# Mutations in a nanobody directed at a Chloroflexota response regulatory domain

The starting design was a 126-residue nanobody modelled with all three CDR loops against a surface of strand, helix and loop on its target, a response regulatory domain-containing protein from Chloroflexota. Binding was never measured, and all structures and outcomes here are computed predictions.

Target sequence: MDKVILIVEDDTGLWSMYRHVLRDCTYPLLFARSGDEALTALETKQPVLIFLDIRLPIVSGEDILEKIHQEPRLISTPVVVTTSMREDDIHIPGSYYLRKPIRPETIRDYAERLLHINA

Starting design: QVQLVESGGGLVQAGGSLRLSCAASGNTFNILSMGWYRQTPGSQRELVATILLFPVNYAGNTNYVDSVKGRFTISGDNAKNTVYLQMSSLKPEDTAVYYCNLKRRDLDGDRDYDYWGQGTQVTVSS

Predicted complex (target, then binder):
Amino acid sequence: MDKVILIVEDDTGLWSMYRHVLRDCTYPLLFARSGDEALTALETKQPVLIFLDIRLPIVSGEDILEKIHQEPRLISTPVVVTTSMREDDIHIPGSYYLRKPIRPETIRDYAERLLHINA
Amino acid sequence: QVQLVESGGGLVQAGGSLRLSCAASGNTFNILSMGWYRQTPGSQRELVATILLFPVNYAGNTNYVDSVKGRFTISGDNAKNTVYLQMSSLKPEDTAVYYCNLKRRDLDGDRDYDYWGQGTQVTVSS
Repeated sequence: MDKVILIVEDDTGLWSMYRHVLRDCTYPLLFARSGDEALTALETKQPVLIFLDIRLPIVSGEDILEKIHQEPRLISTPVVVTTSMREDDIHIPGSYYLRKPIRPETIRDYAERLLHINA
Repeated sequence: QVQLVESGGGLVQAGGSLRLSCAASGNTFNILSMGWYRQTPGSQRELVATILLFPVNYAGNTNYVDSVKGRFTISGDNAKNTVYLQMSSLKPEDTAVYYCNLKRRDLDGDRDYDYWGQGTQVTVSS
């Protein structure tokens, strides 16, 4: 399976930010606009890092997280969740969370740490 | 707020083994690393081992101080928010209070926070 950085974000205006910030990464970027597209990507690709908007139409980001956690092939893939939630409302342990609005330098820092790009 | 509780310390003869545990509770998201430090009276706290933690079953990078390489192993159980330090071939110079450390990042990505446990005593007799 091809290795990718998967970005699940229905706001396509943010895709340019992800392309710019992650331009030096060695993995190709794959964008999904919905939970359905994300599920298809998870079945056909091997993500090495996932950026996931928790608020998605139809299939929620929380449902996507649960499917990732249930799949042995995906269980070790780091996931960075973007959210408007408050800290006290976050109940899914072991996940990485960033508050919206997303800052480009923070996306770059998380990618570097989770992919060990600057080791 | 994050709380860390260490356990598993005690008295052991040289050459023996101990397994330390550290359970984290509270705001246990955005964890960058967990680790073990040790301190003897009159000295600064010394790094022993660190591990990068990820949401589930990721084999995180580990790092050890030279004096414990090959004898100590750090590991994690993400389902329990717990890390372990398996200590083998213990020497009298390993005698110290062992502290668990957790580093996490806030939701905005602006600041890292360090949290420390209360410590557990390890005593290695000759």

Numbering is sequential along each chain rather than by an antibody scheme, and residues belong to the binder unless marked as the target's.

In CDR3, L107 lay against target E87, I90, Y97 and R99 and paired its backbone with that of target R99. Around it, R104, R105, D108 and D110 formed salt bridges with target E87, D109, R99 and R103, respectively. CDR1 met target E87, I90 and Y97 through N27, F29 and N30, while CDR2 reached target Y96 and L114 through L53 and F54.

## Trial 1: N30H/I31D/F54L

N30H/I31D/F54L ranked far lower than the starting design, which remained the current lead. N30 had hydrogen-bonded to the backbone of target Y97, I31 had grazed target Y96, and F54 had rested on target Y96 and L114. The variant could not be placed reliably, so the fate of these contacts was unknown.

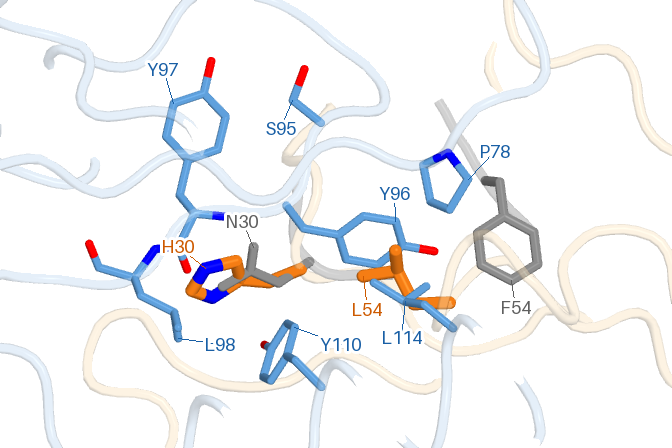
F54L and N30H overlaid on the earlier pose near target Y96, Y97 and L114, with old side chains gray, new ones orange and target residues blue. Throughout, dashed lines are the polar contacts of just the one model drawn; the description keeps to bonds found in a majority of the models.

## Trial 2: L32G/R104G/D108R

Predicted affinity decreased with L32G/R104G/D108R, and the mutations were dropped. L32 had only brushed target R113, but R104 and D108 had formed salt bridges with target E87 and R99. No dependable pose emerged. Removing one charge and reversing another beside a target arginine may have spoiled the electrostatic match, and the glycines may have loosened the loops.

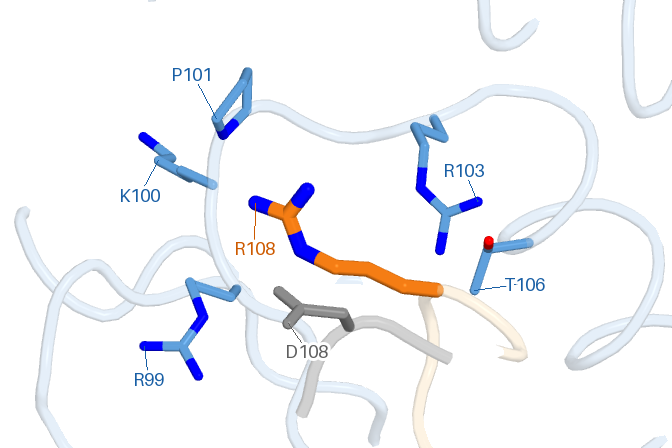
D108R superimposed on the earlier pose, with target R99, R103 and T106.

## Trial 3: L52N/L107H

The L52N/L107H variant was predicted to bind more weakly and was not kept. L52 had made no consistent contact, whereas L107 had nestled among target E87, I90, Y97 and R99. A polar, flat histidine may fit there less well than leucine, although the new pose was uncertain and L52N could also have contributed.

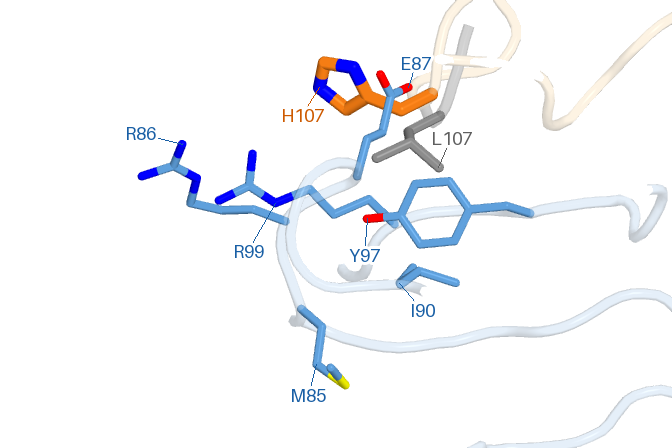
L107H among target E87, I90, Y97 and R99.

## Trial 4: F54Q/R105K/D106F

F54Q/R105K/D106F had a strongly negative predicted effect and was discarded. F54 had covered target Y96 and L114, R105 had engaged target D109 and Y110, and D106 had lain at the edge of target E87 and Y110. The mutations exchanged aromatic and polar character in CDR2 and CDR3, but without a reliable pose the contacts could not explain the loss.

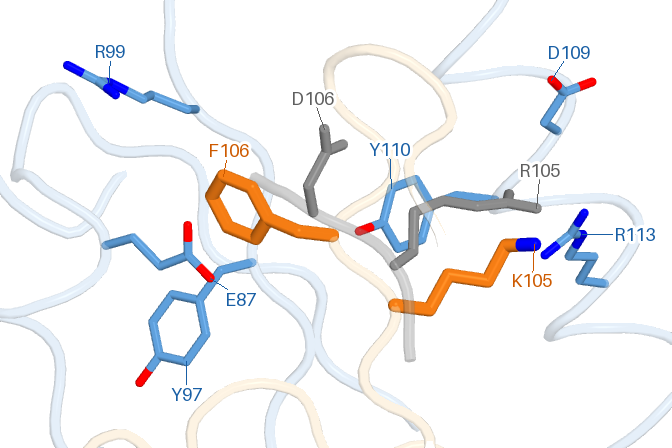
R105K and D106F with target E87, D109, Y110 and R113.

## Trial 5: L53N/F54W/D110L

L53N/F54W/D110L ranked far higher and became the current lead. L53 had made a backbone hydrogen bond to target Y96 and F54 had lain on target Y96 and L114, yet neither N53 nor W54 held a persistent contact. L110 replaced the salt bridge to target R103 with packing, which the aliphatic stem of an arginine can support.

The binder also shifted, bringing L32 onto target R113 and Y58 onto target P78. F29 left target I90, R105 lost its salt bridge to target D109, and D108 lost its backbone hydrogen bond to target R103. The gain may have come from this reseating as a whole, and no single mutation could be credited.

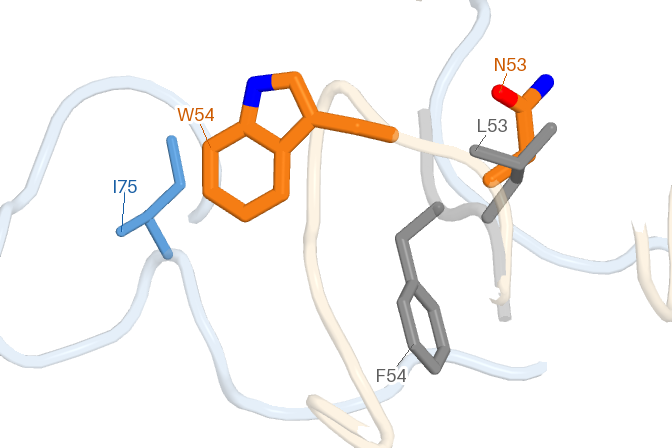
F54W and L53N near target I75, with the old binder overlaid on the new pose.

## Trial 6: N30E/L110I

With N30E/L110I, predicted affinity decreased sharply, so the current lead stood. N30 had contacted target Y97 and hydrogen-bonded to its backbone, and L110 had leaned on target R103. Glutamate is longer than asparagine and lacks its amide donor, which may have broken that bond. The pose was unresolved, however, and the branched isoleucine could have shared the cost.

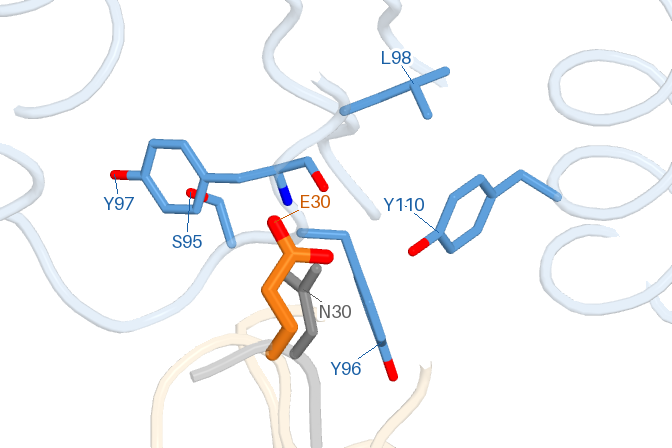
N30E placed on the earlier pose beside target Y96, Y97 and L98.

## Trial 7: W54Y/Y58L/L110T

The predicted effect of W54Y/Y58L/L110T was negative, and it was not carried forward. Y58 had touched target T77, P78 and Y96 and hydrogen-bonded to the backbone of target G94, whereas L58 made no lasting contact. Y54 took over the bond to target G94, T110 stayed against target R103, and F29 regained target I90. These contacts apparently did not make up for the lost aromatic packing at position 58.

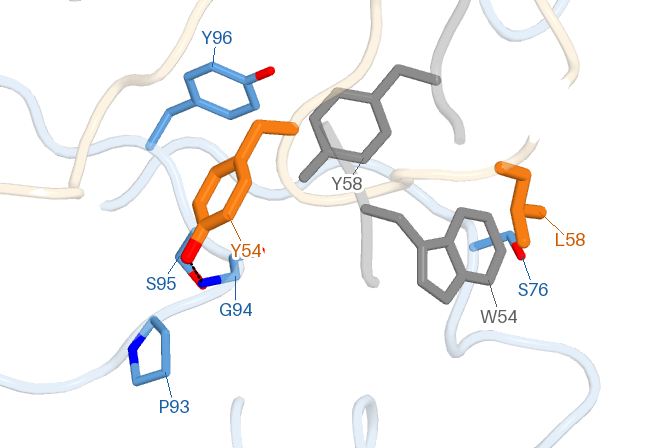
Y58L and W54Y near target G94, S95 and Y96, with the old binder superimposed on the new pose.

## Trial 8: A59P/L107I/D108T

A59P/L107I/D108T was predicted to bind much more weakly and was set aside. A59 had scarcely reached target H116, while L107 had filled the site between target I90, Y97 and R99, and D108 had paired with that arginine. No trustworthy pose was obtained. Altered branching at 107, the missing charge at 108 and proline's restraint on CDR2 were all possible causes.

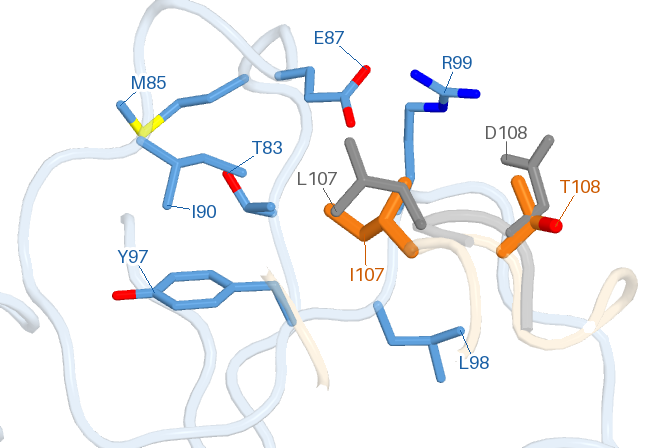
L107I and D108T overlaid on the earlier pose, with target E87, I90, Y97 and R99.

## Trial 9: L32N/G109K

The L32N/G109K variant ranked far below the current lead and was dropped. L32 had lain against target R113 and bonded to it through the backbone, and G109 had skimmed target L98 and T106. The variant's placement was uncertain. Asparagine may have offered too little nonpolar surface, or lysine may have crowded a turn close to the target's arginines.

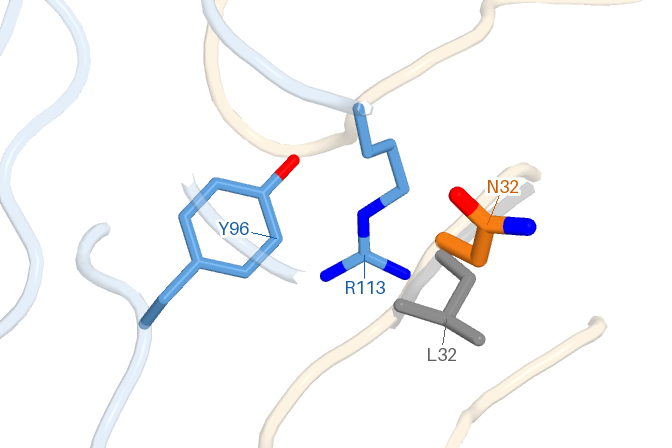
L32N beside target Y96 and R113.

## Trial 10: P55Y/V56A

Predicted affinity increased with P55Y/V56A, and both mutations joined the current lead. P55 had contacted only target G94, whereas Y55 spread across target G94, S95 and Y96. A56 kept just a trace of valine's contact with target S76. Elsewhere, I31 lost a backbone hydrogen bond to target Y96, and Y58 left target P78. The broad tyrosine ring plausibly outweighed these losses, though it was not tested apart from V56A.

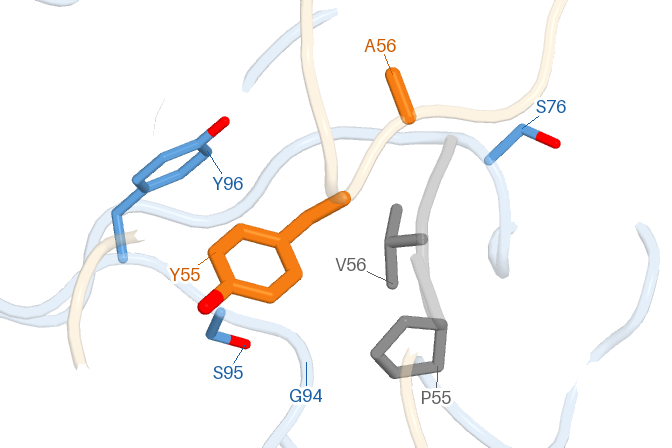
P55Y and V56A with target S76, G94, S95 and Y96, the old binder overlaid on the new pose.

## Trial 11: R105F/L107P/D108E

R105F/L107P/D108E ranked far lower, leaving the current lead unchanged. P107 kept the backbone pairing with target R99 and added a backbone hydrogen bond to target Y110, but gave up leucine's packing. F105 extended from target Y110 to target Y96 and R113. E108 retained the salt bridge and added backbone hydrogen bonds to target R103 and T106.

The pose moved, creating hydrogen bonds at N30, I31 and N53 but costing N27 its bond to target E87 and both L32 and L52 contacts with target R113. The new hydrogen bonds seemed a poor exchange for the original packing and orientation.

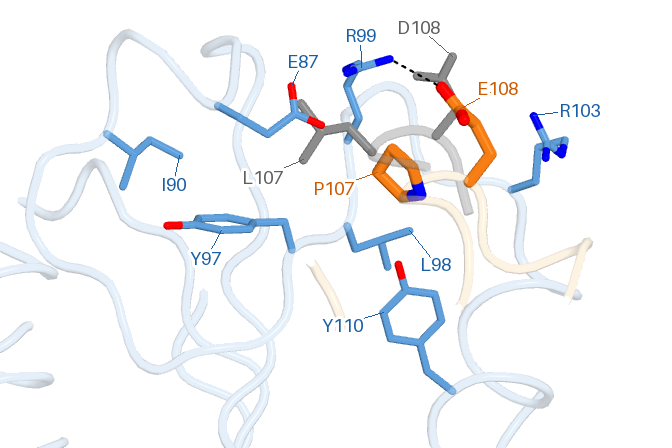
L107P and D108E among target I90, Y97, R99, R103 and Y110.

## Trial 12: F29M/L32D/S33F

For F29M/L32D/S33F the predicted effect was strongly negative, and the variant was rejected. M29 added target I90 and Y97 to the existing contact with target E87, while F33 lost serine's faint contact with target R113. D32 traded packing against target Y96 and R113 for a salt bridge to that arginine, and the hydrogen bonds it had shared with L52 and N53 disappeared. Target R113 may thus have been better served by packing and neutral hydrogen bonds than by a countercharge here.

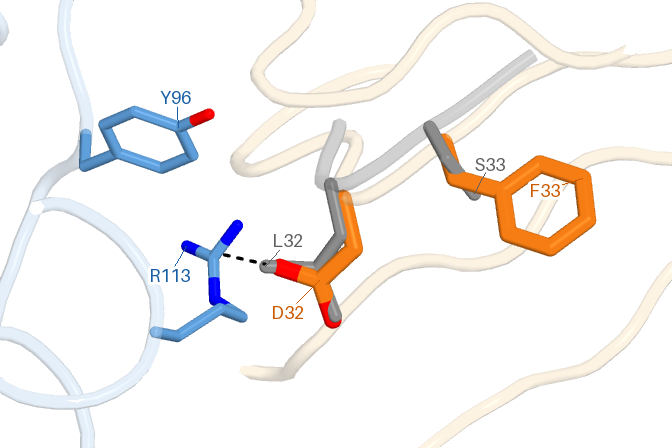
L32D and S33F next to target Y96 and R113.

## Trial 13: L32W/L52R/W54V

Much weaker binding was predicted for L32W/L52R/W54V, which was not retained. W32 reached target Y110 and L114 in addition to leucine's partners, N30 paired with the backbone of target S95, and R104 formed a salt bridge with target E87. However, R52 lost its predecessor's hold on target R113 and I117, V54 lost a marginal contact with target Y96, and N53 released target R113 and L114. The bulk at 32 or the positive charge at 52 may have pushed CDR2 off this helix.

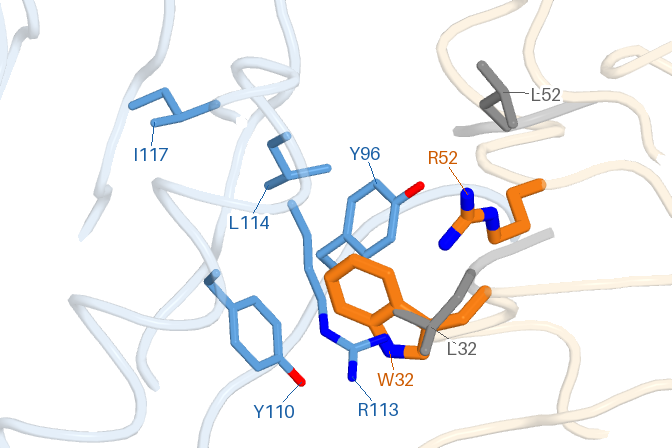
L32W and L52R with target Y96, Y110, R113, L114 and I117.

## Trial 14: N53L/L107P/D108E

N53L/L107P/D108E caused a large decrease in predicted affinity and was discarded. N53 had hydrogen-bonded to target R113, which a leucine side chain cannot do, and L107 and D108 had held the region around target R99. No pose was well defined, but proline may again have failed to replace the packing of L107.

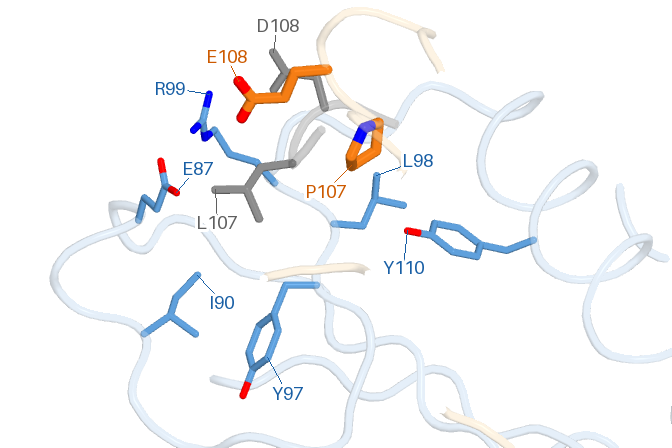
L107P and D108E superimposed on the earlier pose near target E87, I90, Y97 and R99.

## Trial 15: R105F/L107P

R105F/L107P ranked lower than the current lead and was not adopted. F105 again spread over target Y96, Y110 and R113, while P107 packed only against target Y97 and made a backbone hydrogen bond to target Y110. The pose shifted, adding contacts at F29, N30 and D112 but breaking the hydrogen bonds from N27 to target E87 and from L52 to target R113. Trial 11 differed only by D108E and fell further, suggesting that the longer acid carried its own cost in this background.

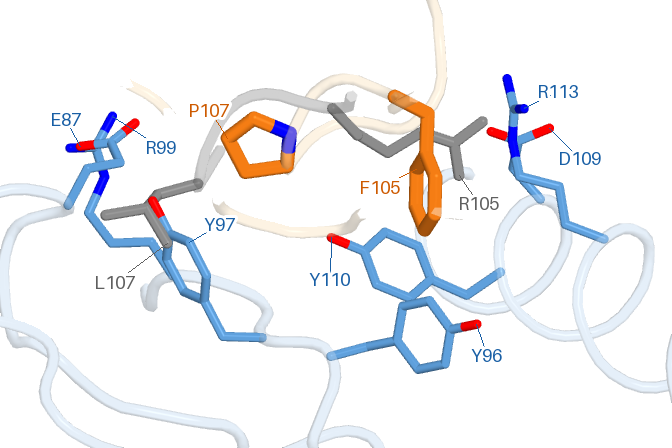
L107P and R105F with target Y96, Y97, R99, Y110 and R113.

## Final design: L53N/F54W/P55Y/V56A/D110L

The best design combined the mutations of trials 5 and 10. It was predicted to bind far more tightly than the starting design, and its interface was modelled with confidence.

Final design: QVQLVESGGGLVQAGGSLRLSCAASGNTFNILSMGWYRQTPGSQRELVATILNWYANYAGNTNYVDSVKGRFTISGDNAKNTVYLQMSSLKPEDTAVYYCNLKRRDLDGLRDYDYWGQGTQVTVSS

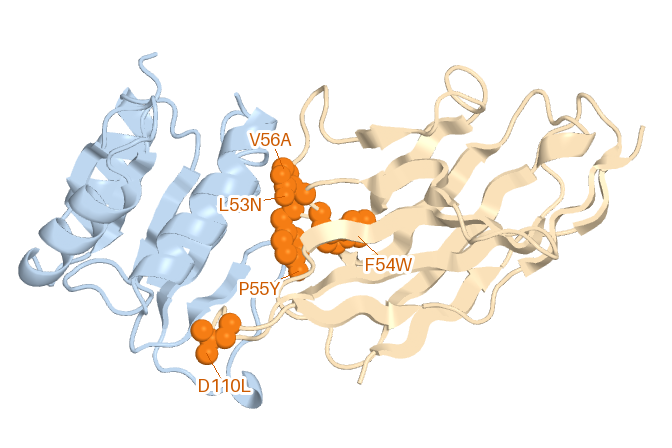
The final complex, with the target pale blue, the binder pale orange and side chains that differ from the start as orange spheres.

The predictions favored a CDR3 with leucine at 107 against target E87, I90, Y97 and R99, aspartate at 108 paired with target R99, arginine at 105 on target Y110, and leucine at 110 along target R103. In CDR1, they favored small amides at 27 and 30 for hydrogen bonds to target E87 and Y97, with a medium-sized nonpolar residue at 32 against target Y96 and R113. The preferred CDR2 held the target helix at R113, L114 and I117 through L52, N53 and Y58, and laid an aromatic ring at 55 across target G94 to Y96.

Because mutations came in groups, these preferences remain inferences. They argue against replacing L107, reversing or lengthening the acid at 108, putting polar or very bulky residues at 32, and removing the ring at 58. Extra salt bridges or aromatic contacts were not favored when they came at the expense of CDR2's hold on target R113 or the packing around L107.